The target was a putative XRE family transcriptional regulator, with this sequence: MTKTTMTTSSKGESKMNAKGKTIKKLRKYRLDRGLTIYSLADKLGVNFSTVSYWETGEKFPRRQKLEELEDLFDVGYRELFKDLTQEEIEELDRYKNVENKRVDE

The binder began as this 120-residue nanobody: QVQLQESGGGLVQAGGSLRLSCAASGSNLSSYILGWYRQAPGKEREFVAGIISRGSTDYADSVKGRFTISRDNDTVYLQMNSLKPEDTAVYYCAAISLYLGFGGGDADYWGQGTQVTVSS

Computed backbone of the complex, before any changes:
Amino acid sequence: MTKTTMTTSSKGESKMNAKGKTIKKLRKYRLDRGLTIYSLADKLGVNFSTVSYWETGEKFPRRQKLEELEDLFDVGYRELFKDLTQEEIEELDRYKNVENKRVDE
Amino acid sequence: QVQLQESGGGLVQAGGSLRLSCAASGSNLSSYILGWYRQAPGKEREFVAGIISRGSTDYADSVKGRFTISRDNDTVYLQMNSLKPEDTAVYYCAAISLYLGFGGGDADYWGQGTQVTVSS
């Protein structure tokens, strides 16, 4: 048991301690394929909020959906559900204003 | 740049209905999920409902069958029926990148919020 979250309120480096943001590599694999949260959800027959919750680690897919993700991305679930580094999360910010994405493919 | 303005909150008796509106303005609105979050006192902000420009919708389990999200151009509506005291919260309109997604309390843009109070 640690108390690091109670001692990390410094302003300039809040990205480590502010929200405790966790993003799984699944989001990177999805974005690299040009998929929106909607288009991935549609391929898997799930709600688009479900995909977002998988990517934040707030929910984990059931066995059948997990296998479908592995097949779709051709990587194991251990890789899909590793945490992105903060550098990698910052790199994904390029998608906020991206051109050339394939929406709904 | 997206700007969001909520309206329609108020006080209502349990079992009643309210309709919230959110006027969205800005560039590239079609690249965002538009939706609603809510935050009750002492609780974390939670997703309620979302809609994309193509019309597909999604709902939190706690509101399915009671709430309906809809969109007319750049105005998003949340019809809330069969309201319960546990629906009492500040409701926020939100815009979330269609590409990055949402979860927890995260959105790219937030409205100022509108209070909904359901009395028993």

The site comprised several target helices and adjoining loops. It offered a nonpolar patch at Ile37, Tyr38 and Phe48, hydroxyl groups at Ser49 and Ser52, and positive charges including Lys21, Arg27, Arg30 and Lys96. Numbering runs sequentially along each chain, not by an antibody scheme. All structures and binding outcomes were computed, not measured.

## Variant 1

The first binder mutations were Leu100→Gly and Phe102→Ile, in CDR3. Leu100 had touched target Arg27, Tyr95 and Lys96, and Phe102 target Phe48, Ser49 and Ser52. The binder's predicted hold was stronger, and this variant became the incumbent, the design carried forward.

In a shifted pose, the Gly100 backbone hydrogen-bonded to target Arg30, Ile102 added target Tyr53, and binder Tyr32 and Ser97 reached target Asn100. Smaller side chains may have let the loop settle, though neither mutation was tested alone.

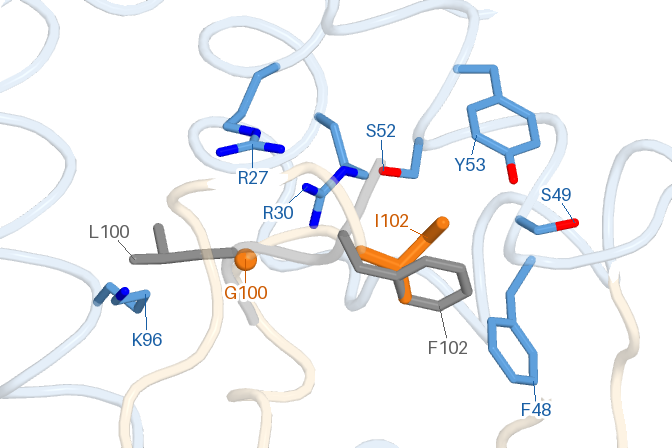
Leu100→Gly and Phe102→Ile (old side chains gray, new orange) near target Arg30, Phe48 and Tyr53 (blue). In every panel, a dashed line is a polar contact in that particular model; the discussion ignores those that don't recur across predictions.

## Variant 2

Gly50→Ser in CDR2 accompanied Gly101→Pro in CDR3. Gly50 had grazed target Phe48, and Gly101 target Arg27, Ile37 and Ser52. The pair was predicted to render the binder far less potent at binding. No reliable complex emerged; these positions may need glycine's smallness or flexibility.

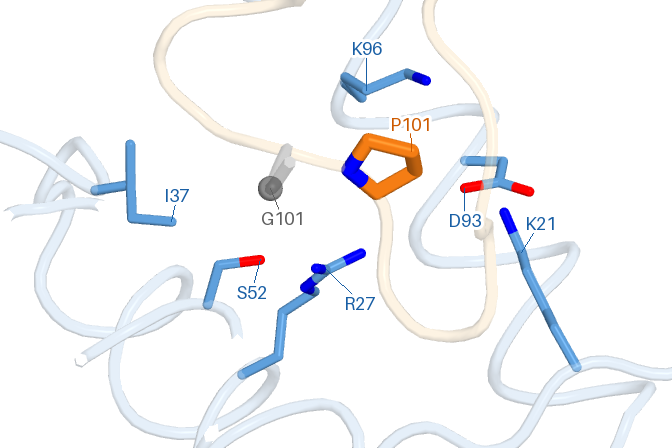
Gly101→Pro, overlaid on the incumbent's pose, near target Arg27, Ile37 and Ser52.

## Variant 3

Asn28→Leu in CDR1 and Gly100→Trp altered residues hydrogen-bonded to target Asn100 and Arg30, respectively. Predicted binding went down.

Leu28 met target Val103, and Trp100 lay against target Leu31, Tyr95, Lys96 and Glu99. However, the pose moved, and binder Tyr32, Ser56 and Ser97 lost contacts. The added bulk may have gained local packing at the expense of the wider fit.

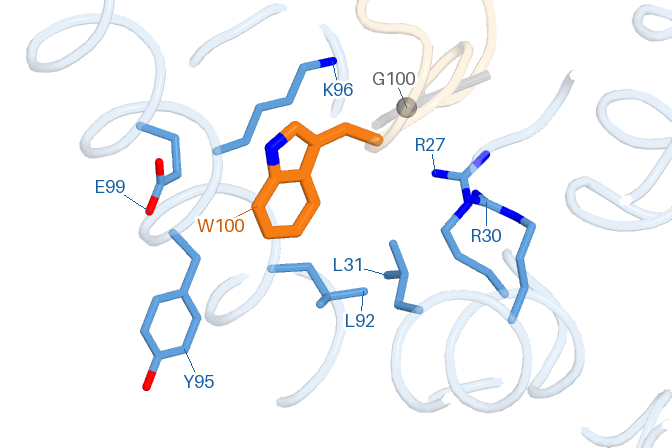
Gly100→Trp among target Leu31, Tyr95, Lys96 and Glu99.

## Variant 4

Ser31→Glu in CDR1 came with Tyr99→Phe in CDR3. Ser31 had brushed target Asn100 and Val103, while Tyr99 had nestled among target Leu31, Leu35, Thr36 and Glu99. Interaction was predicted to be strongly disfavoured. Without a dependable pose, the added charge and missing hydroxyl both remained possible causes.

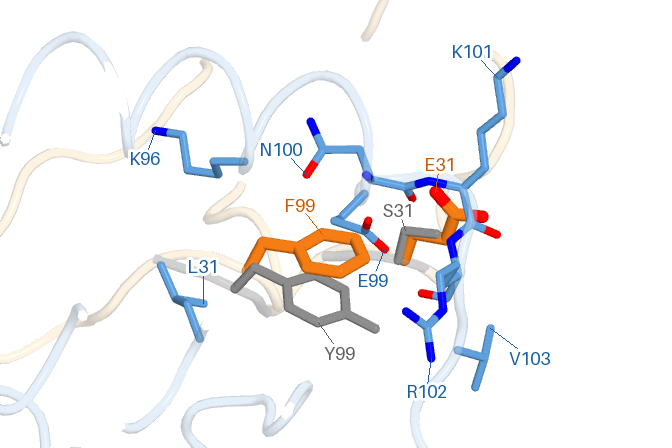
Ser31→Glu and Tyr99→Phe, overlaid on the incumbent's pose, near target Leu31, Glu99 and Asn100.

## Variant 5

Ser30→Val in CDR1 was paired with Asp58→Arg in CDR2. Ser30 had no lasting contact, whereas Asp58 had hydrogen-bonded to target Asn47 and Ser49. Compared with the incumbent, the variant showed a large loss of predicted affinity. Its placement was uncertain, but long, positive arginine would probably reproduce those bonds poorly.

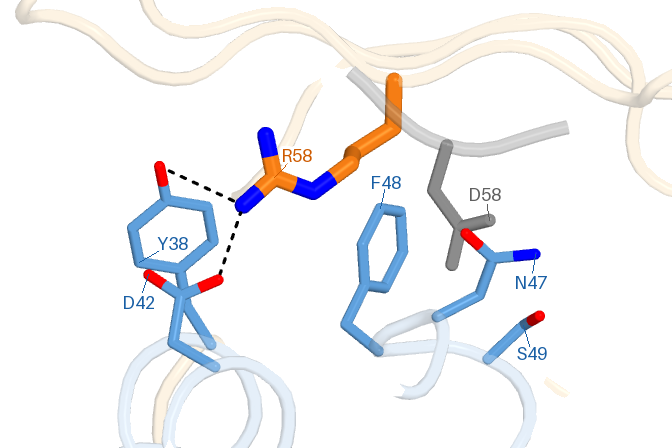
Asp58→Arg near target Asn47, Phe48 and Ser49.

## Variant 6

Next came Gly50→Leu and, in CDR3, Leu98→Thr. Gly50 had skimmed target Phe48; Leu98 had rested on target Thr36 and bonded backbone to backbone with target Ile37. Much weaker binding was computed, with no trustworthy pose. Crowding at position 50 or poorer nonpolar packing at 98 could have been responsible.

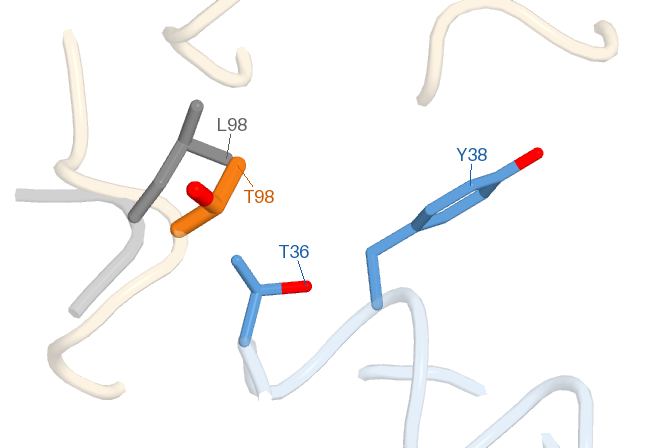
Leu98→Thr beside target Thr36 and Tyr38.

## Variant 7

Gly100→Asp and Ile102→Tyr changed the glycine bonded to target Arg30 and the isoleucine touching target Phe48, Ser49, Ser52 and Tyr53. The binder's modelled hold was far weaker. New contacts could not be assigned, but larger, more polar side chains may have fitted this stretch badly.

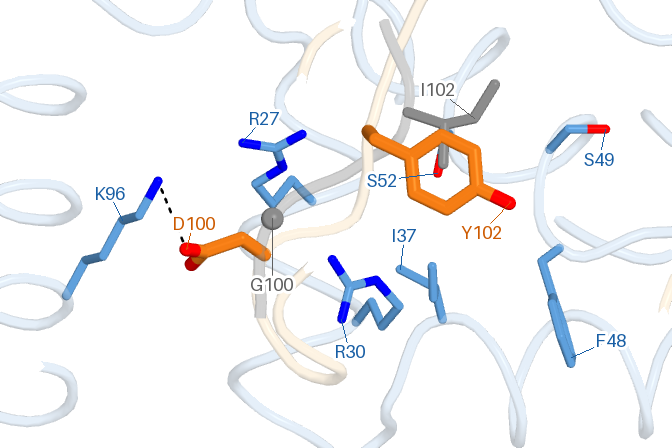
Gly100→Asp and Ile102→Tyr near target Arg30, Phe48 and Ser52.

## Variant 8

Gly103→Thr and Asp106→Tyr both lay in CDR3. The Gly103 backbone had bonded to target Ser52, and Asp106 had formed salt bridges with target Lys21 and Arg27. The mutations were expected to leave a much less potent binder. No pose was convincing; tyrosine cannot replace an acid's charge, and threonine may have strained the loop.

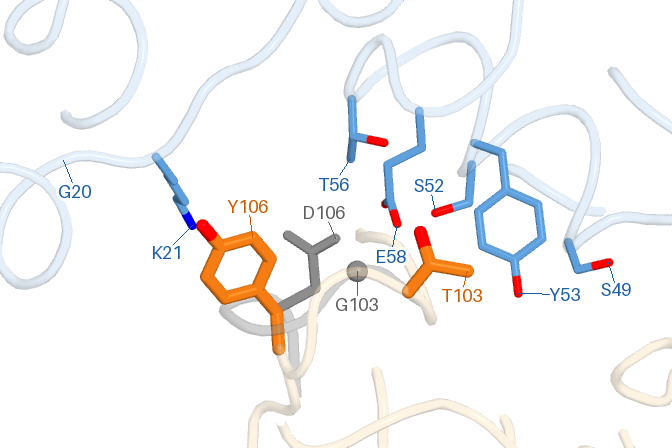
Gly103→Thr and Asp106→Tyr, overlaid on the incumbent's pose, near target Lys21 and Ser52.

## Variant 9

Asp58→Asn and, in CDR3, Asp108→Gly each removed an acid. Asp58 had bonded to target Asn47 and Ser49, and Asp108 had paired with target Lys96. Predicted binding fell sharply. The geometry was unresolved, though losing negative charge plausibly hurt at this basic site.

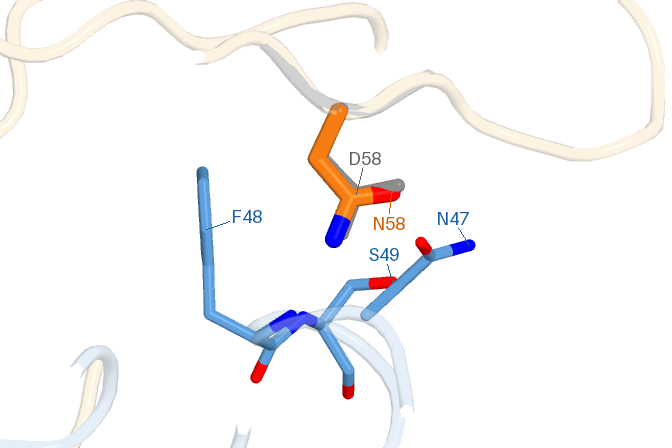
Asp58→Asn, overlaid on the incumbent's pose, beside target Asn47, Phe48 and Ser49.

## Variant 10

Ser31→Pro and Asp58→Leu replaced a marginal neighbour of target Asn100 and the hydrogen-bond partner of target Asn47 and Ser49. Association was heavily disfavoured in the prediction, which gave no reliable arrangement. Leucine's side chain cannot hydrogen-bond, a likely cost, although proline may also have distorted CDR1.

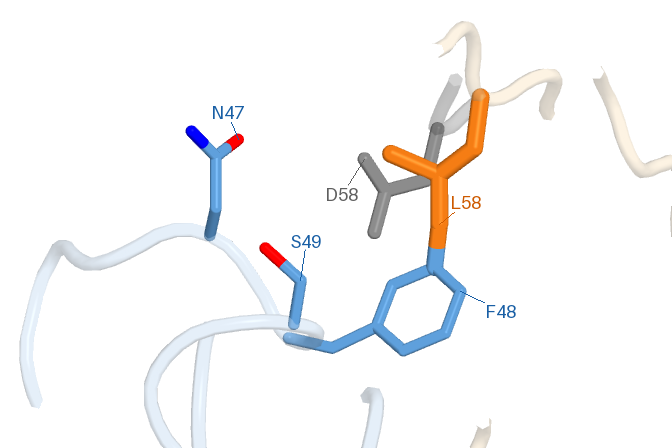
Asp58→Leu beside target Asn47, Phe48 and Ser49.

## Variant 11

Leu98→Asn and Tyr99→Val altered neighbours that together had covered target Leu31, Leu35, Thr36 and Glu99. Against the incumbent, this binder showed a steep loss of computed affinity. It could not be placed securely; a polar amide and a short valine probably covered that surface less well.

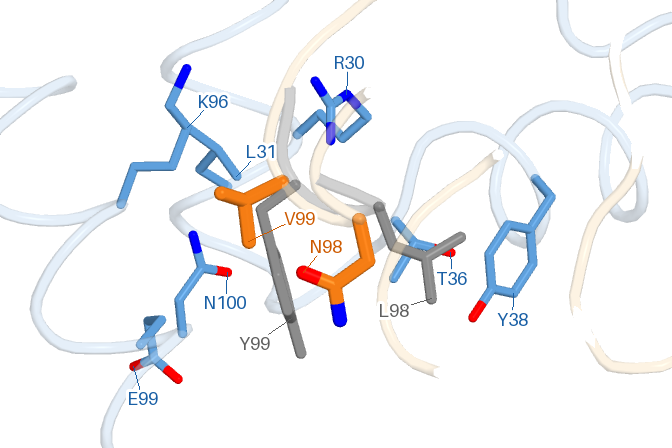
Leu98→Asn and Tyr99→Val near target Leu31, Thr36 and Glu99.

## Variant 12

Asp106→Glu lengthened by one methylene the acid that had bridged to target Lys21 and Arg27. Much tighter binding was computed, and this variant became the incumbent.

Glu106 kept only the salt bridge to target Arg27. The gain belonged to this single mutation, yet the contacts did not explain it. Longer reach may have allowed a more relaxed charge pairing.

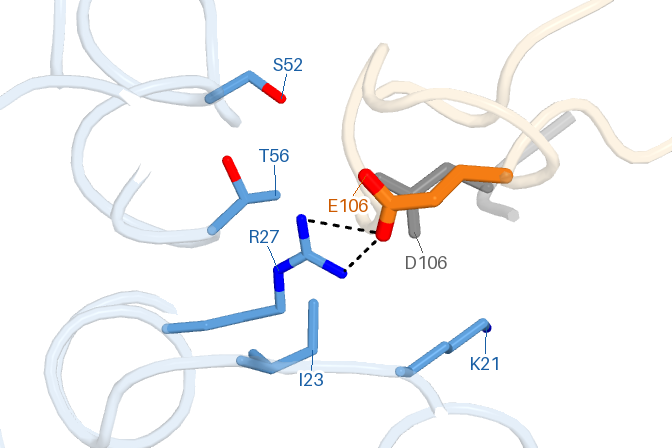
Asp106→Glu near target Lys21 and Arg27.

## Variant 13

Asp58→Arg was now combined with Ser97→Asp in CDR3. Asp58 had contacted target Asn47, Phe48 and Ser49, and Ser97 target Lys96 and Asn100. The predicted hold on the target was far weaker.

Arg58 formed a salt bridge with target Asp42, and Asp97 another with target Lys96. But the pose shifted, and hydrogen bonds to target Ser49, Asn100 and Arg30 disappeared. The new charge pairs apparently could not repay those losses.

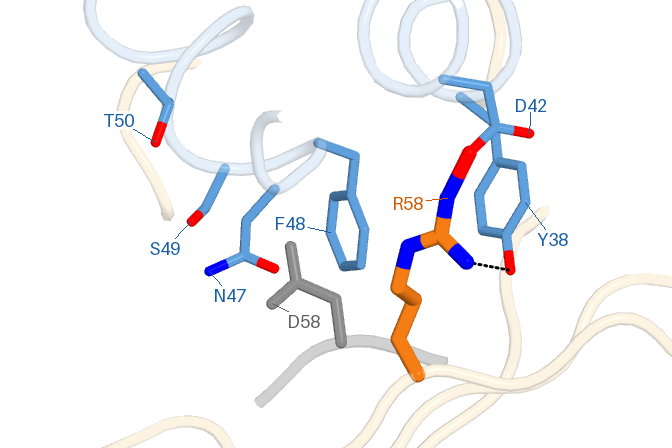
Asp58→Arg near target Tyr38, Asp42, Phe48 and Ser49.

## Variant 14

Ser31→Asp and Glu106→Asp changed a serine lightly touching target Asn100 and Val103 and the acid paired with target Arg27. Together they were predicted to make binding far less potent.

Asp31 found no stable partner, Asp106 paired with target Lys21 instead, and binder Tyr32 and Ser97 lost target Asn100. Shortening the acid probably undid the earlier gain, though Asp31 may have contributed.

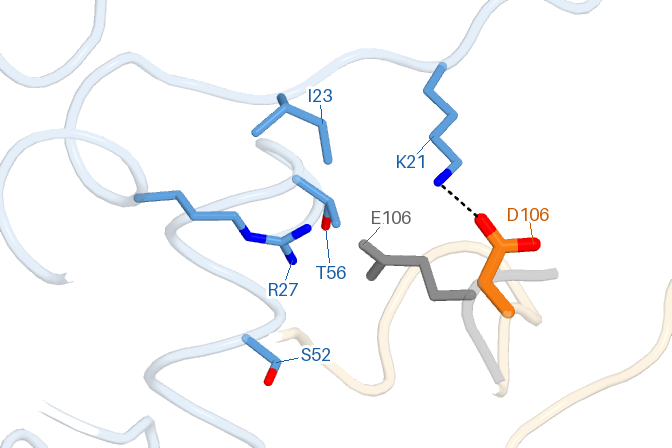
Glu106→Asp near target Lys21 and Arg27.

## Variant 15

Tyr99→Phe was joined by Asp108→Phe. Tyr99 had lain against target Leu31, Thr36, Lys96 and Glu99, and Asp108 had bridged to target Lys96. Expected binding dropped steeply, leaving no credible pose. As in variant 4, the lost hydroxyl was a suspect, but a second mutation obscured its role.

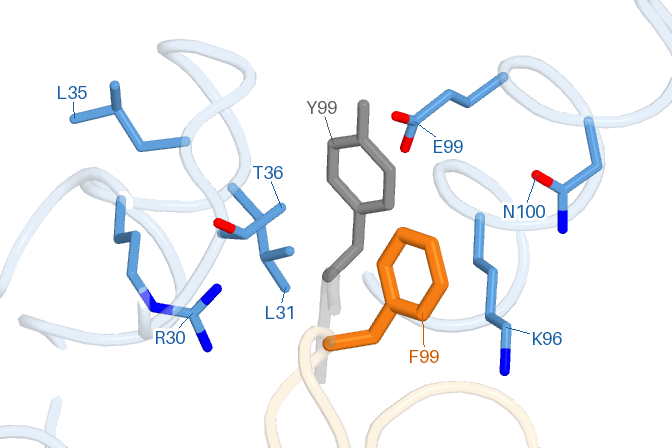
Tyr99→Phe among target Leu31, Thr36, Lys96 and Glu99.

## Variant 16

Ser97→Asn accompanied Leu98→Pro. Ser97 had contacted target Lys96 and Asn100, and Leu98 target Thr36 and Ile37. Interaction was predicted to be favoured, and the variant became the incumbent.

Asn97 hydrogen-bonded to the backbone of target Lys96. Pro98 kept the backbone bond to target Ile37 and added packing against target Tyr38, while binder Ser56 lost that tyrosine and binder Asp108 lost its salt bridge. Proline may have stiffened the loop while preserving nonpolar contact, but either mutation could have supplied the gain.

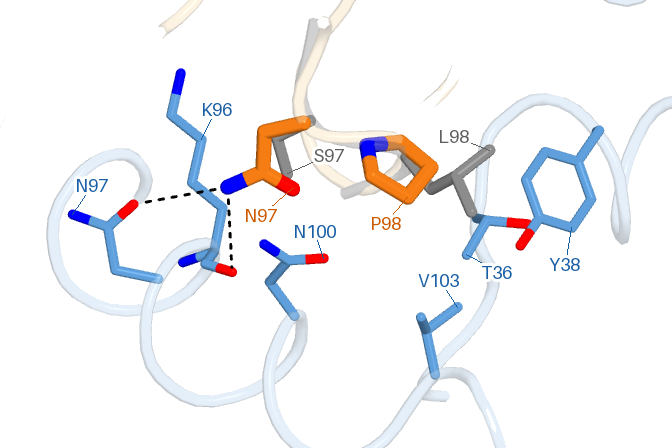
Ser97→Asn and Leu98→Pro near target Thr36, Tyr38, Lys96 and Asn100.

## The resulting design

Variant 16 was the best overall, carrying Ser97→Asn, Leu98→Pro, Leu100→Gly, Phe102→Ile and Asp106→Glu. Its interface was modelled with confidence, and its predicted binding far exceeded that of the starting design. Its sequence was: QVQLQESGGGLVQAGGSLRLSCAASGSNLSSYILGWYRQAPGKEREFVAGIISRGSTDYADSVKGRFTISRDNDTVYLQMNSLKPEDTAVYYCAAINPYGGIGGGEADYWGQGTQVTVSS

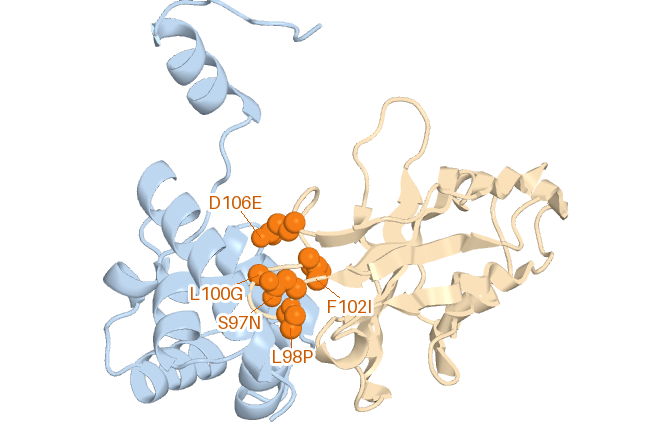
The final complex, with the target pale blue, the binder pale orange and the mutated side chains as orange spheres.

The predictions favoured a compact CDR3: Gly100 with its backbone bonded to target Arg30, aliphatic Ile102 against target Phe48 and Tyr53, and Asn97 and Pro98 together beside an intact Tyr99, whose ring covered target Leu31 and Thr36. The clearest single preference was for glutamate over aspartate at binder position 106, which ultimately paired with both target Lys21 and Arg27. Outside CDR3, binder Asp58 supplied a short hydrogen-bond acceptor for target Ser49, while binder Ile33 and Ile52, never varied, met the nonpolar patch.

The predictions disfavoured variants that replaced binder Ser31, Asp58, Tyr99 or Asp108, put threonine or asparagine at 98, or enlarged the glycines at 50, 100, 101 or 103. Because these mutations all came in pairs, each is a caution about its position and no proof of an individual effect. New salt bridges or bulkier packing were not favoured when they displaced the existing hydrogen bonds.